# Shaping a minibinder against a subtilisin inhibitor-like protein

The binder covers a patch of loops rich in aromatic and leucine side chains, bordered by a strand and a helix bearing a glutamate. This surface belongs to the subtilisin inhibitor-like protein of Actinoplanes regularis, and the sequence shown may be one domain of it.

Target sequence: MLFRVRTSLTAGAAILATASSAAAAGGETARAPVTGSRLTLAHVAEGGPATEVSLTCDPDGGRHPKPAQACAELARVGADPAKLKPADRYCFLLYQPVTARLSGVWRGRAVKWAHQYGNNCEMNRATGVLFDF

Starting binder, 82 residues: MSARERLEELYEEIIEEFEKSKDYILLQAASAIKFLLFKLERGASIEELREFVEEQLAQFAPYLSPKFREYLKKIKEILDEN

Co-folded model of the target and the binder:
């Protein structure tokens, strides 16, 4: 009675853990962003302009003005901007609401976050470099 | 009356006065109240709001008109709960 172990290897892409595998699977387009991220960050003023940038992490890049710093902050909080610590300052009491949004893929997981702030100063105080564009 | 209800009442009084006087400092005072009401809606405590108002009066003093400072003091009285 017999063996039940029949290793069925997926041609070419069987070893996803390393990019050095000889993936013969016609998977020539092999790319293995094991920890890579692709994100869209935006902020939208109520009744006003919207600004949007792309951010990539591992490798760090995109249209964000400071991708390395933004990726480091996201890594520190697991891509959850609500966990960022606000700067120790006070903003002028001016009601001009702005909504920040983050969406995309963080290290293989889909992420989607949004938060409305009372004004731009409050957004920048809460999120630092992340939405500073 | 709650602090929220008292702030809403002051906001309405300010808007009515603006309609009569067209004094744009009243719009600044109304905006300050809307900011505080927004923070309350998002779960800020009355103490947090008090700190915002106190820091306005201390940190921004050279830039505040006397009339706007008087509205900030009225707001602070509402937040101070007897």
């Amino acid at each position: 009675m017999l063996f039940r172990v029949r290793t069925s290897l997926t041609a070419g892409a069987a070893i996803l853990a390393t990019a050095s595998s000889a993936a013969a699977a016609g998977g020539e387009t092999a790319r293995a962003p094991v920890t890579g991220s692709r994100l869209t960050l935006a902020h939208v003023a109520e009744g006003g302009p919207a600004t949007e940038v792309s951010l990539t992490c591992d490798p760090d890049g995109g249209r964000h003005p400071k991708p390395a710093q933004a990726c480091a902050e996201l890594a520190r909080v697991g891509a959850d901007p609500a966990k960022l610590k606000p700067a120790d300052r006070y903003c002028f009491l001016l009601y001009q609401p702005v909504t920040a949004r983050l969406s995309g893929v963080w290290r293989g997981r889909a992420v989607k976050w949004a938060h409305q702030y009372g004004n731009n100063c409050e957004m920048n105080r809460a999120t630092g470099v992340l939405f500073d564009f | 009356m709650s602090a929220r209800e008292r702030l809403e009442e002051l906001y309405e009084e300010i808007i009515e006065e603006f309609e009569k006087s067209k004094d744009y400092i009243l719009l600044q005072a109304a905006s300050a109240i809307k900011f505080l009401l927004f923070k309350l809606e998002r779960g800020a405590s009355i103490e947090e709001l008090r700190e915002f108002v106190e820091e306005q009066l201390a940190q921004f003093a050279p830039y505040l008109s006397p009339k706007f400072r008087e509205y900030l003091k009225k707001i602070k009285e509402i937040l101070d709960e007897n």

Binder helix 2 lies across the target's L93 to Y95, Q116 to G118 and E122, while helix 3 meets the target loop from Y90 to L93. Every structure here, and every gain, loss or lack of effect, is estimated by computation rather than measured. Each candidate makes one substitution in the running best, which is initially the starting binder, and is compared with it.

## R50K

Problem: Binder R50, in helix 3, has no stable contact with the target. What does lysine do here?

Solution: R50K is expected to help and joins the running best. K50 keeps the positive charge and also lacks a stable target contact, so the contacts do not explain the gain.

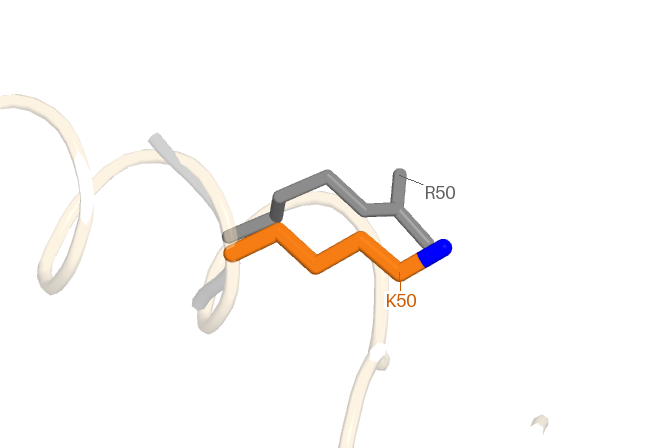
R50K is shown with the old side chain gray and the new one orange; target residues, blue in close-ups, are too distant to appear here. Here and below, any dashes link polar atoms that lie close in one sampled model; the text follows the consensus of the predictions, so the two can differ.

## E55W

Problem: Binder E55, in helix 3, rests against target Y90. How does a large aromatic tryptophan compare?

Solution: The substitution is expected to hurt, so E55 stays. W55 still meets Y90, which suggests that a bulky ring suits this spot less than a flexible, charged side chain.

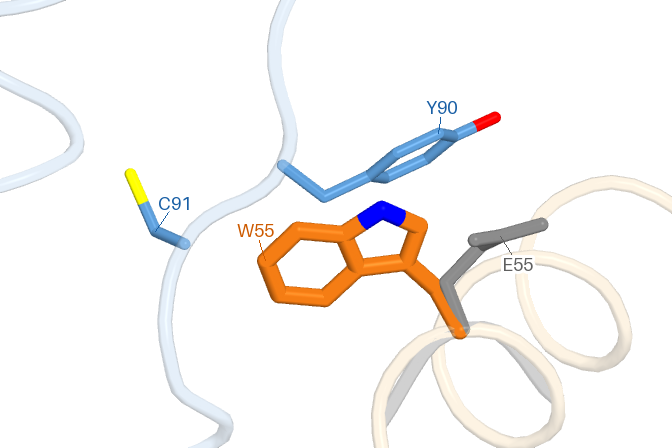
E55W appears beside target Y90 and C91, with the old binder superimposed on the new pose.

## L72K

Problem: Binder L72, in helix 4, only grazes target L93. What follows if it becomes lysine?

Solution: This is expected to hurt greatly, and L72 is retained. The candidate cannot be placed reliably on the target, leaving its contacts unknown. A charge here may disturb hydrophobic packing that supports the binding helices.

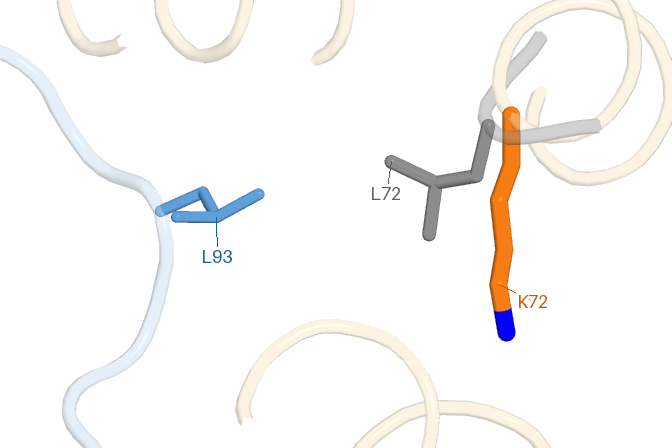
L72K is shown near target L93, with the candidate superimposed on the earlier design's pose.

## E55F

Problem: Binder E55, lying against target Y90, now becomes phenylalanine. What does this ring do?

Solution: Phenylalanine is expected to hurt, and the running best stands. F55 keeps the contact with Y90, as tryptophan does. Both results suggest that glutamate's charge or polarity is worth more here than an aromatic partner for the tyrosine.

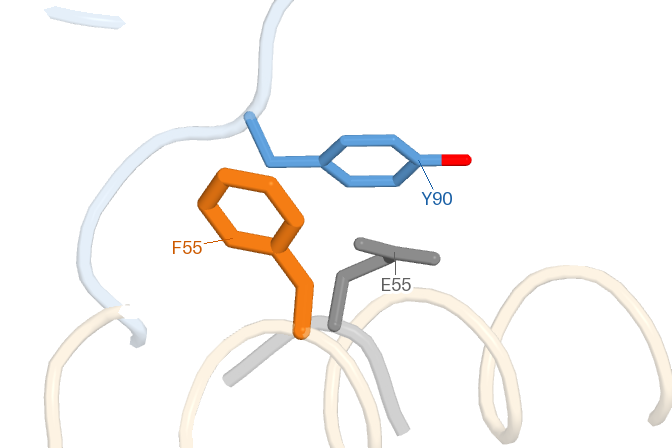
E55F is shown with target Y90.

## R42Q

Problem: Binder R42, in helix 2, hydrogen-bonds to target Q116 in the starting design but only brushes it in the running best. How does glutamine fare?

Solution: R42Q is expected to help and is carried forward with R50K. Q42 forms a hydrogen bond to the backbone of Q116. The shorter, neutral side chain probably fits the distance to this strand better.

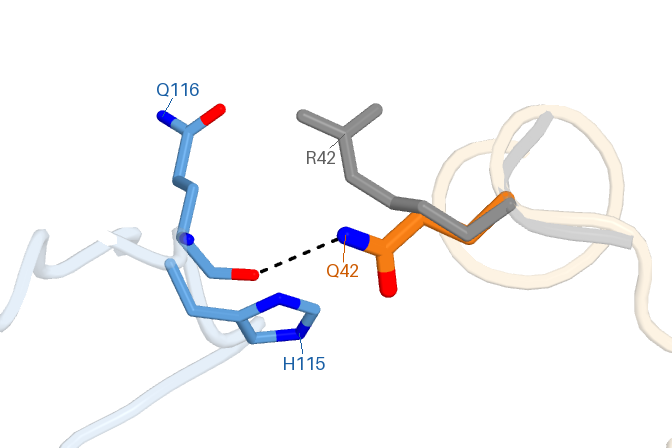
R42Q appears alongside target H115 and Q116.

## Q59D

Problem: Binder Q59, in helix 3, leans on target Y90. What is the effect of aspartate?

Solution: It is expected to hurt, so Q59 remains. D59 makes only marginal contact with Y90. Aspartate may be too short to cover the ring, and its charge may add a cost.

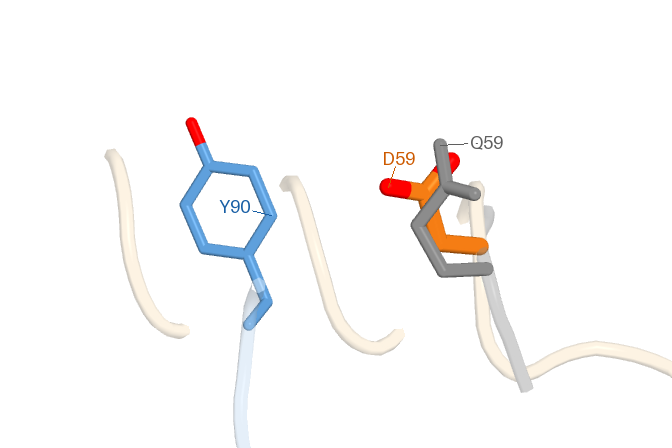
Q59D is drawn next to target Y90.

## S31P

Problem: Binder S31, in helix 2, hydrogen-bonds to the backbone of target Y95. What happens with proline?

Solution: Proline is expected to hurt severely and is not kept. P31 touches target L94, but the hydrogen bond is gone. Binder A32, F35 and F52 gain contacts with target L93, Y95 and Y90 respectively, while binder Q59 and F60 lose Y90. Likely causes are the missing hydroxyl and proline's tendency to distort a helix.

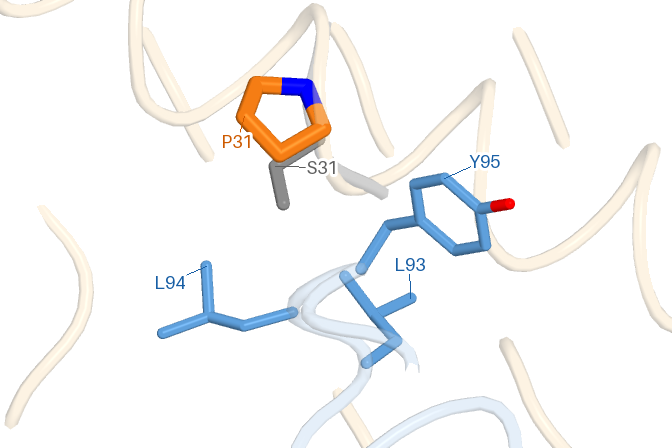
S31P is shown with target L93, L94 and Y95.

## E9K

Problem: Binder E9, in helix 1, makes no lasting target contact. Does reversing its charge with lysine matter?

Solution: The effect is expected to be about neutral, and E9 stays. K9 does not engage the target either, consistent with a position outside the interface.

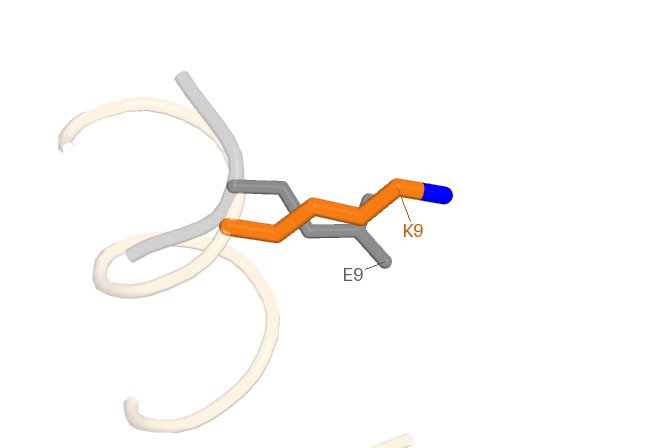
E9K is shown with no target residue near enough to draw.

## K34I

Problem: Binder K34, in helix 2, lies along target Y95. How does hydrophobic isoleucine compare?

Solution: K34I is expected to hurt greatly, so lysine stays. I34 still meets Y95, but binder F35 loses target L94, and binder Q59 and F60 lose target Y90. A side chain branched close to the backbone may fit less readily than flexible lysine and shift the binder.

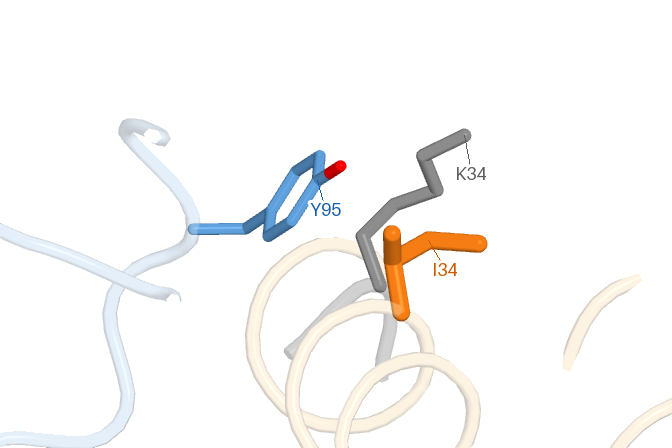
K34I appears beside target Y95.

## A32L

Problem: Binder A32, in helix 2, just reaches target L93. What does the larger leucine do?

Solution: The substitution is expected to hurt badly, and A32 is retained. L32 makes fuller contact with L93, while binder F35 loses target L94. The added bulk may wedge the helix away from the loop.

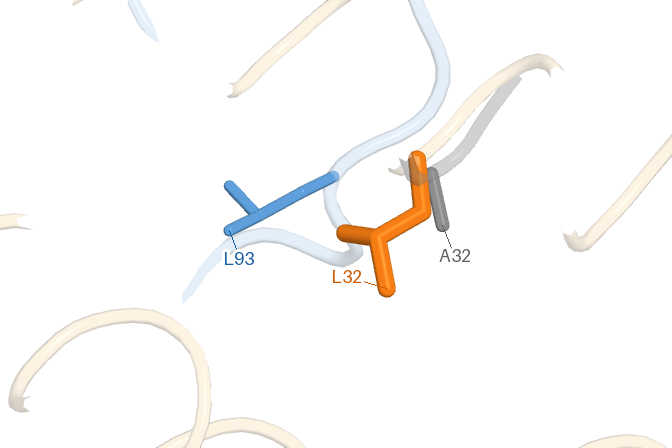
A32L is drawn with target L93.

## K34L

Problem: Binder K34, against target Y95, now becomes leucine, which branches farther from the backbone than isoleucine. How does this candidate fare?

Solution: Leucine is expected to hurt, though less than isoleucine, and K34 remains. L34 keeps the Y95 contact. Binder A32 gains target L93 and binder F52 gains target Y90, but binder Q59 and F60 lose Y90. Leucine probably suits the helix better than isoleucine, yet neither offers lysine's reach or charge.

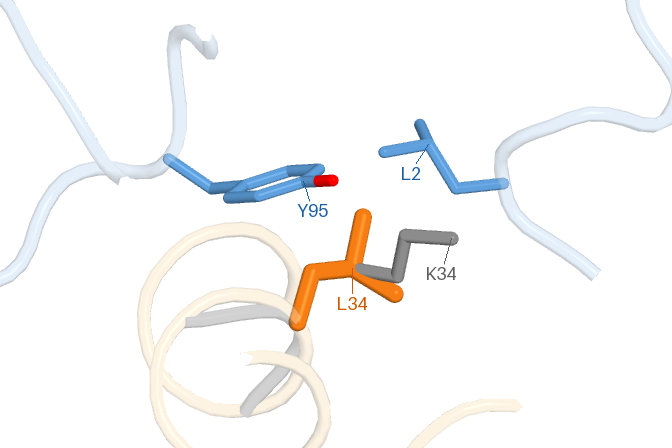
K34L appears with target L2 and Y95, with the old binder superimposed on the new pose.

## F38M

Problem: Binder F38, in helix 2, nestles against target Y95, Q116, Y117 and G118. What changes with methionine?

Solution: F38M is expected to hurt and is set aside. M38 reaches the same residues, but binder F35 loses target L94. A flat, rigid ring probably fills this surface better than a flexible chain.

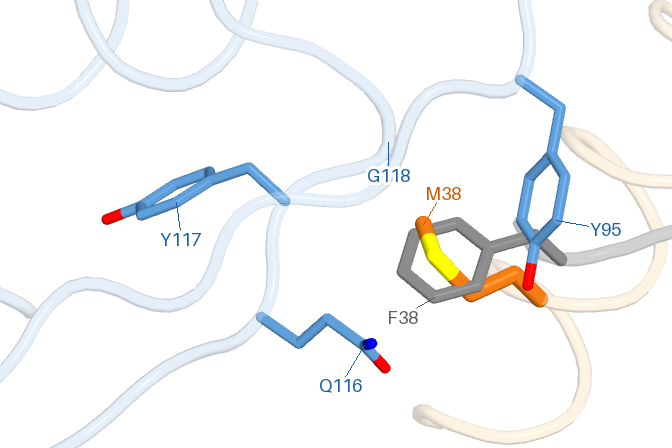
F38M is shown among target Y95, Q116, Y117 and G118.

## F60M

Problem: Binder F60, in helix 3, covers target Y90, C91 and F92. What does methionine do at this position?

Solution: Little change is expected, and the running best keeps F60. M60 contacts only F92, but binder Y63 now meets F92 too, and the backbones of binder A32 and target L93 form a hydrogen bond. These gains may offset the losses.

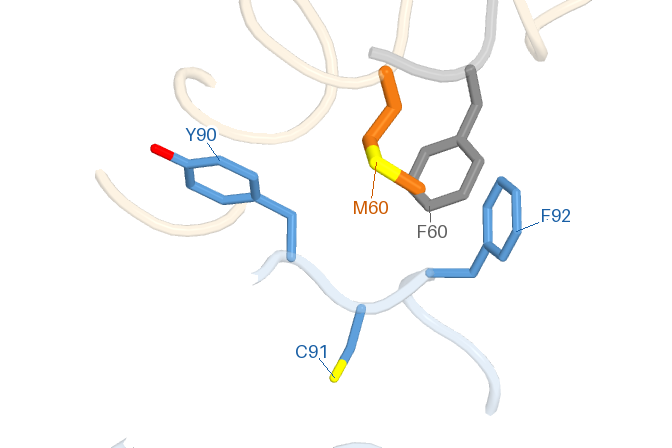
F60M is drawn beside target Y90, C91 and F92.

## F52M

Problem: Binder F52, in helix 3, sits against target L93. How does a change to methionine turn out?

Solution: This substitution is expected to help, and it joins R50K and R42Q in the running best. M52 only skims L93, while binder F35 gains contact with target Y95. The slimmer side chain may let helix 2 settle more closely onto the loop.

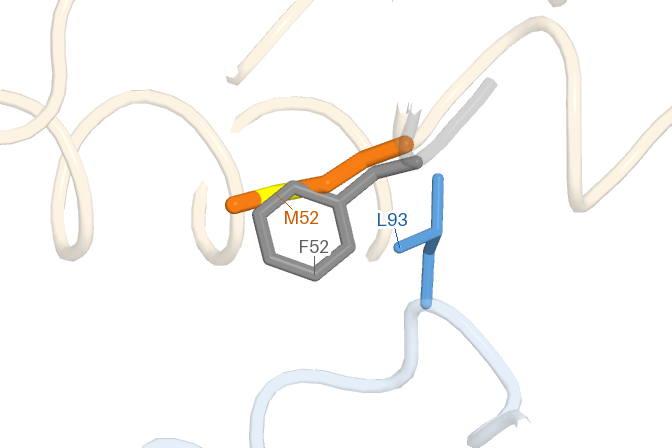
F52M appears next to target L93.

## Q56G

Problem: Binder Q56, in helix 3, hydrogen-bonds to the backbone of target C91 and L93 and rests against target F92 and L93. What is the effect of glycine?

Solution: Glycine is expected to hurt, so Q56 stays. G56 has no stable target contact, and binder Q59 and F60 lose target Y90. Removing the amide probably releases an anchor on the loop, and glycine may also loosen the helix.

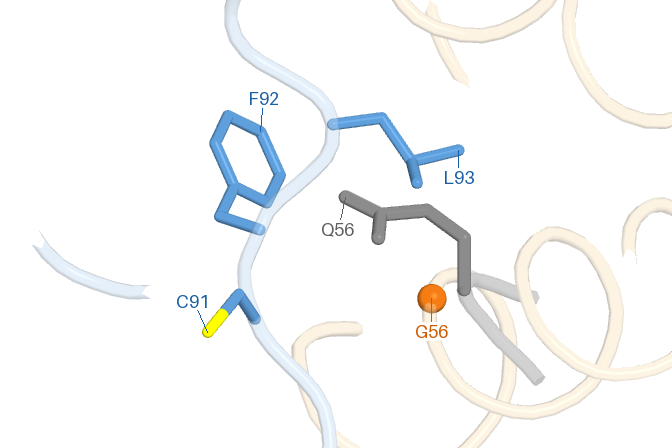
Q56G is shown with target C91, F92 and L93.

## I46L

Problem: Binder I46, in helix 3, has no persistent target contact. Does its isomer leucine make a difference?

Solution: No appreciable effect is expected, and I46 remains. L46 likewise stays off the target and presumably fills a similar role within the binder.

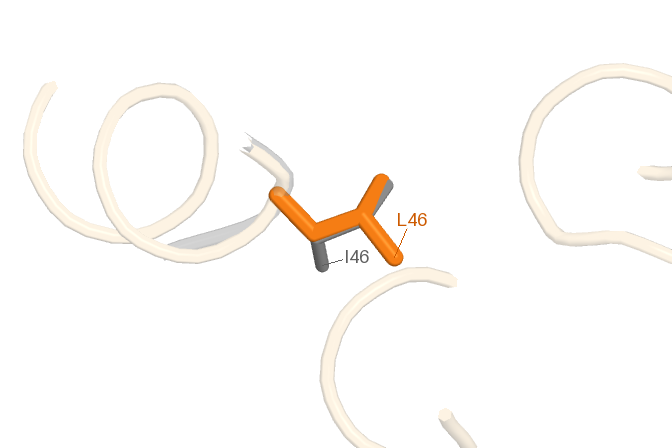
I46L is shown with no target residue within drawing range.

## R6K

Problem: Binder R6, in helix 1, does not consistently touch the target. What happens when it becomes lysine?

Solution: R6K is expected to be roughly neutral and is not carried forward. K6 also has no lasting target contact, and keeping the charge probably leaves its surroundings much the same.

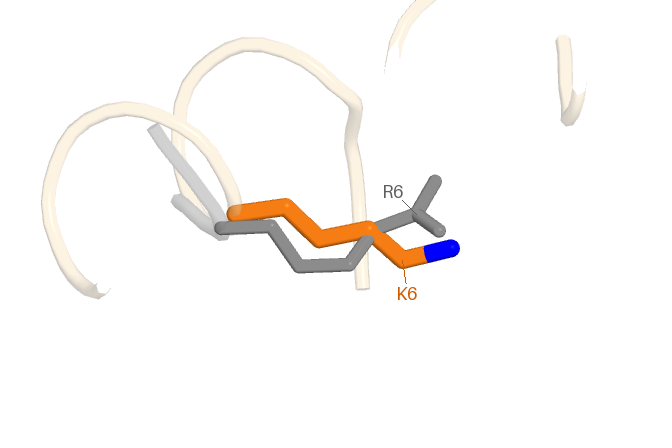
R6K appears without target residues, as none is close enough.

## F38N

Problem: Binder F38 contacts target Y95 and Q116 to G118. How does a small, polar asparagine fare there?

Solution: Asparagine is expected to hurt, leaving F38 in place. N38 retains only Y95, binder F35 loses target L94, and the salt bridge from binder K39 to target E122 disappears. Together with F38M, this suggests that the broad ring helps seat its neighbors on helix 2.

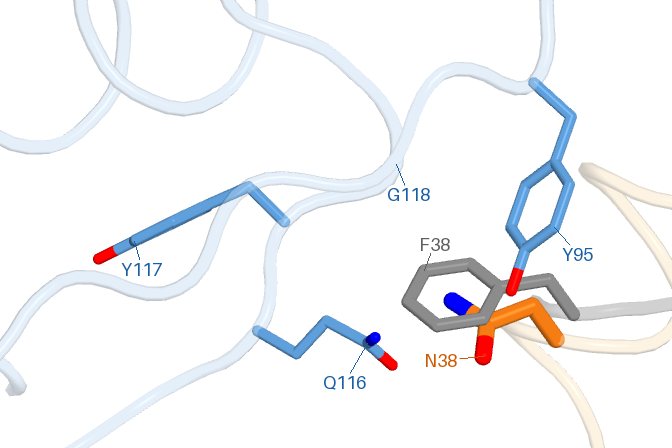
F38N is drawn with target Y95, Q116, Y117 and G118.

## Q56W

Problem: Binder Q56 bonds to the target backbone at C91 and L93 and lies against target F92 and L93. What does tryptophan do in its place?

Solution: Q56W is expected to hurt greatly, and glutamine is kept. No reliable placement emerges, so the new contacts are unknown. Like glycine, tryptophan lacks the side-chain amide, and its bulk may additionally crowd the loop.

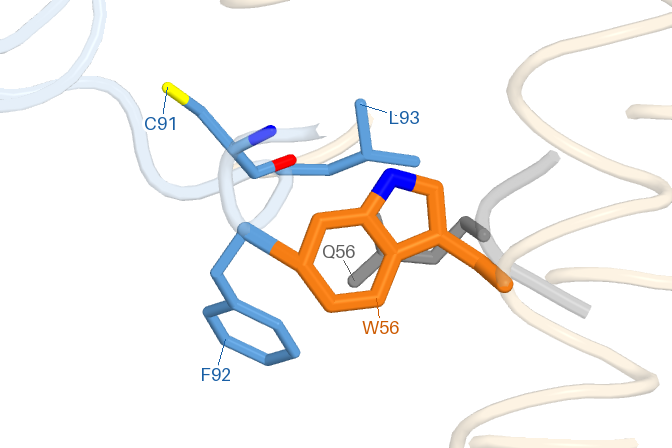
Q56W appears near target C91, F92 and L93, with the candidate superimposed on the earlier design's pose.

## The final design: R42Q, R50K and F52M

The best design overall carries R42Q, R50K and F52M. Together they are expected to help greatly relative to the start, and the interface is predicted with confidence.

Final sequence: MSARERLEELYEEIIEEFEKSKDYILLQAASAIKFLLFKLEQGASIEELKEMVEEQLAQFAPYLSPKFREYLKKIKEILDEN

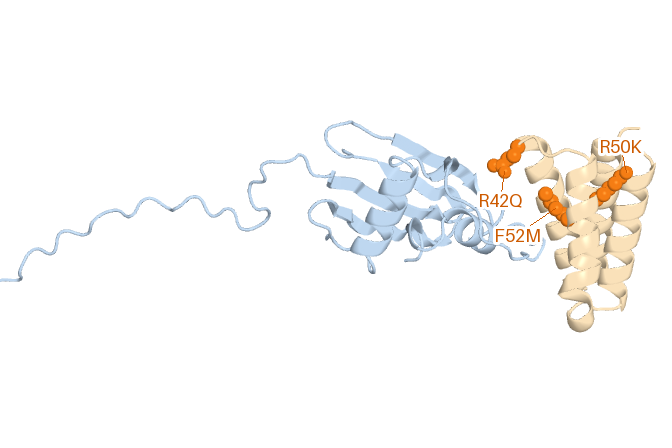
The whole final complex shows the target in pale blue and the binder in pale orange, with the R42Q, R50K and F52M side chains as orange spheres.

## What this target wants from a binder

The predictions favor polar side chains that reach the target's backbone: binder S31 for target Y95, binder Q42 for target Q116, and binder Q56 for target C91 and L93. They also favor an aromatic ring at binder position 38, over target Y95 and Q116 to G118. Nearby, binder F35 makes broad contact and binder K39 pairs with target E122, although neither is tested by substitution.

Around this center, the favored binder has a small alanine at 32, a flexible lysine at 34 and methionine at 52, with E55 and Q59 against target Y90. Binder F60, L64 and F68 gather around target F92, and position 60 tolerates methionine. Binder K50 is preferred for reasons the contacts do not reveal.

The predictions argue against proline at binder position 31, added bulk at 32, branched hydrophobic residues at 34, loss of the ring at 38, aromatics at 55, glycine or tryptophan at 56, aspartate at 59 and lysine at 72. Although this surface is largely hydrophobic, a close fit and backbone hydrogen bonds appear to serve it better than extra hydrophobic bulk.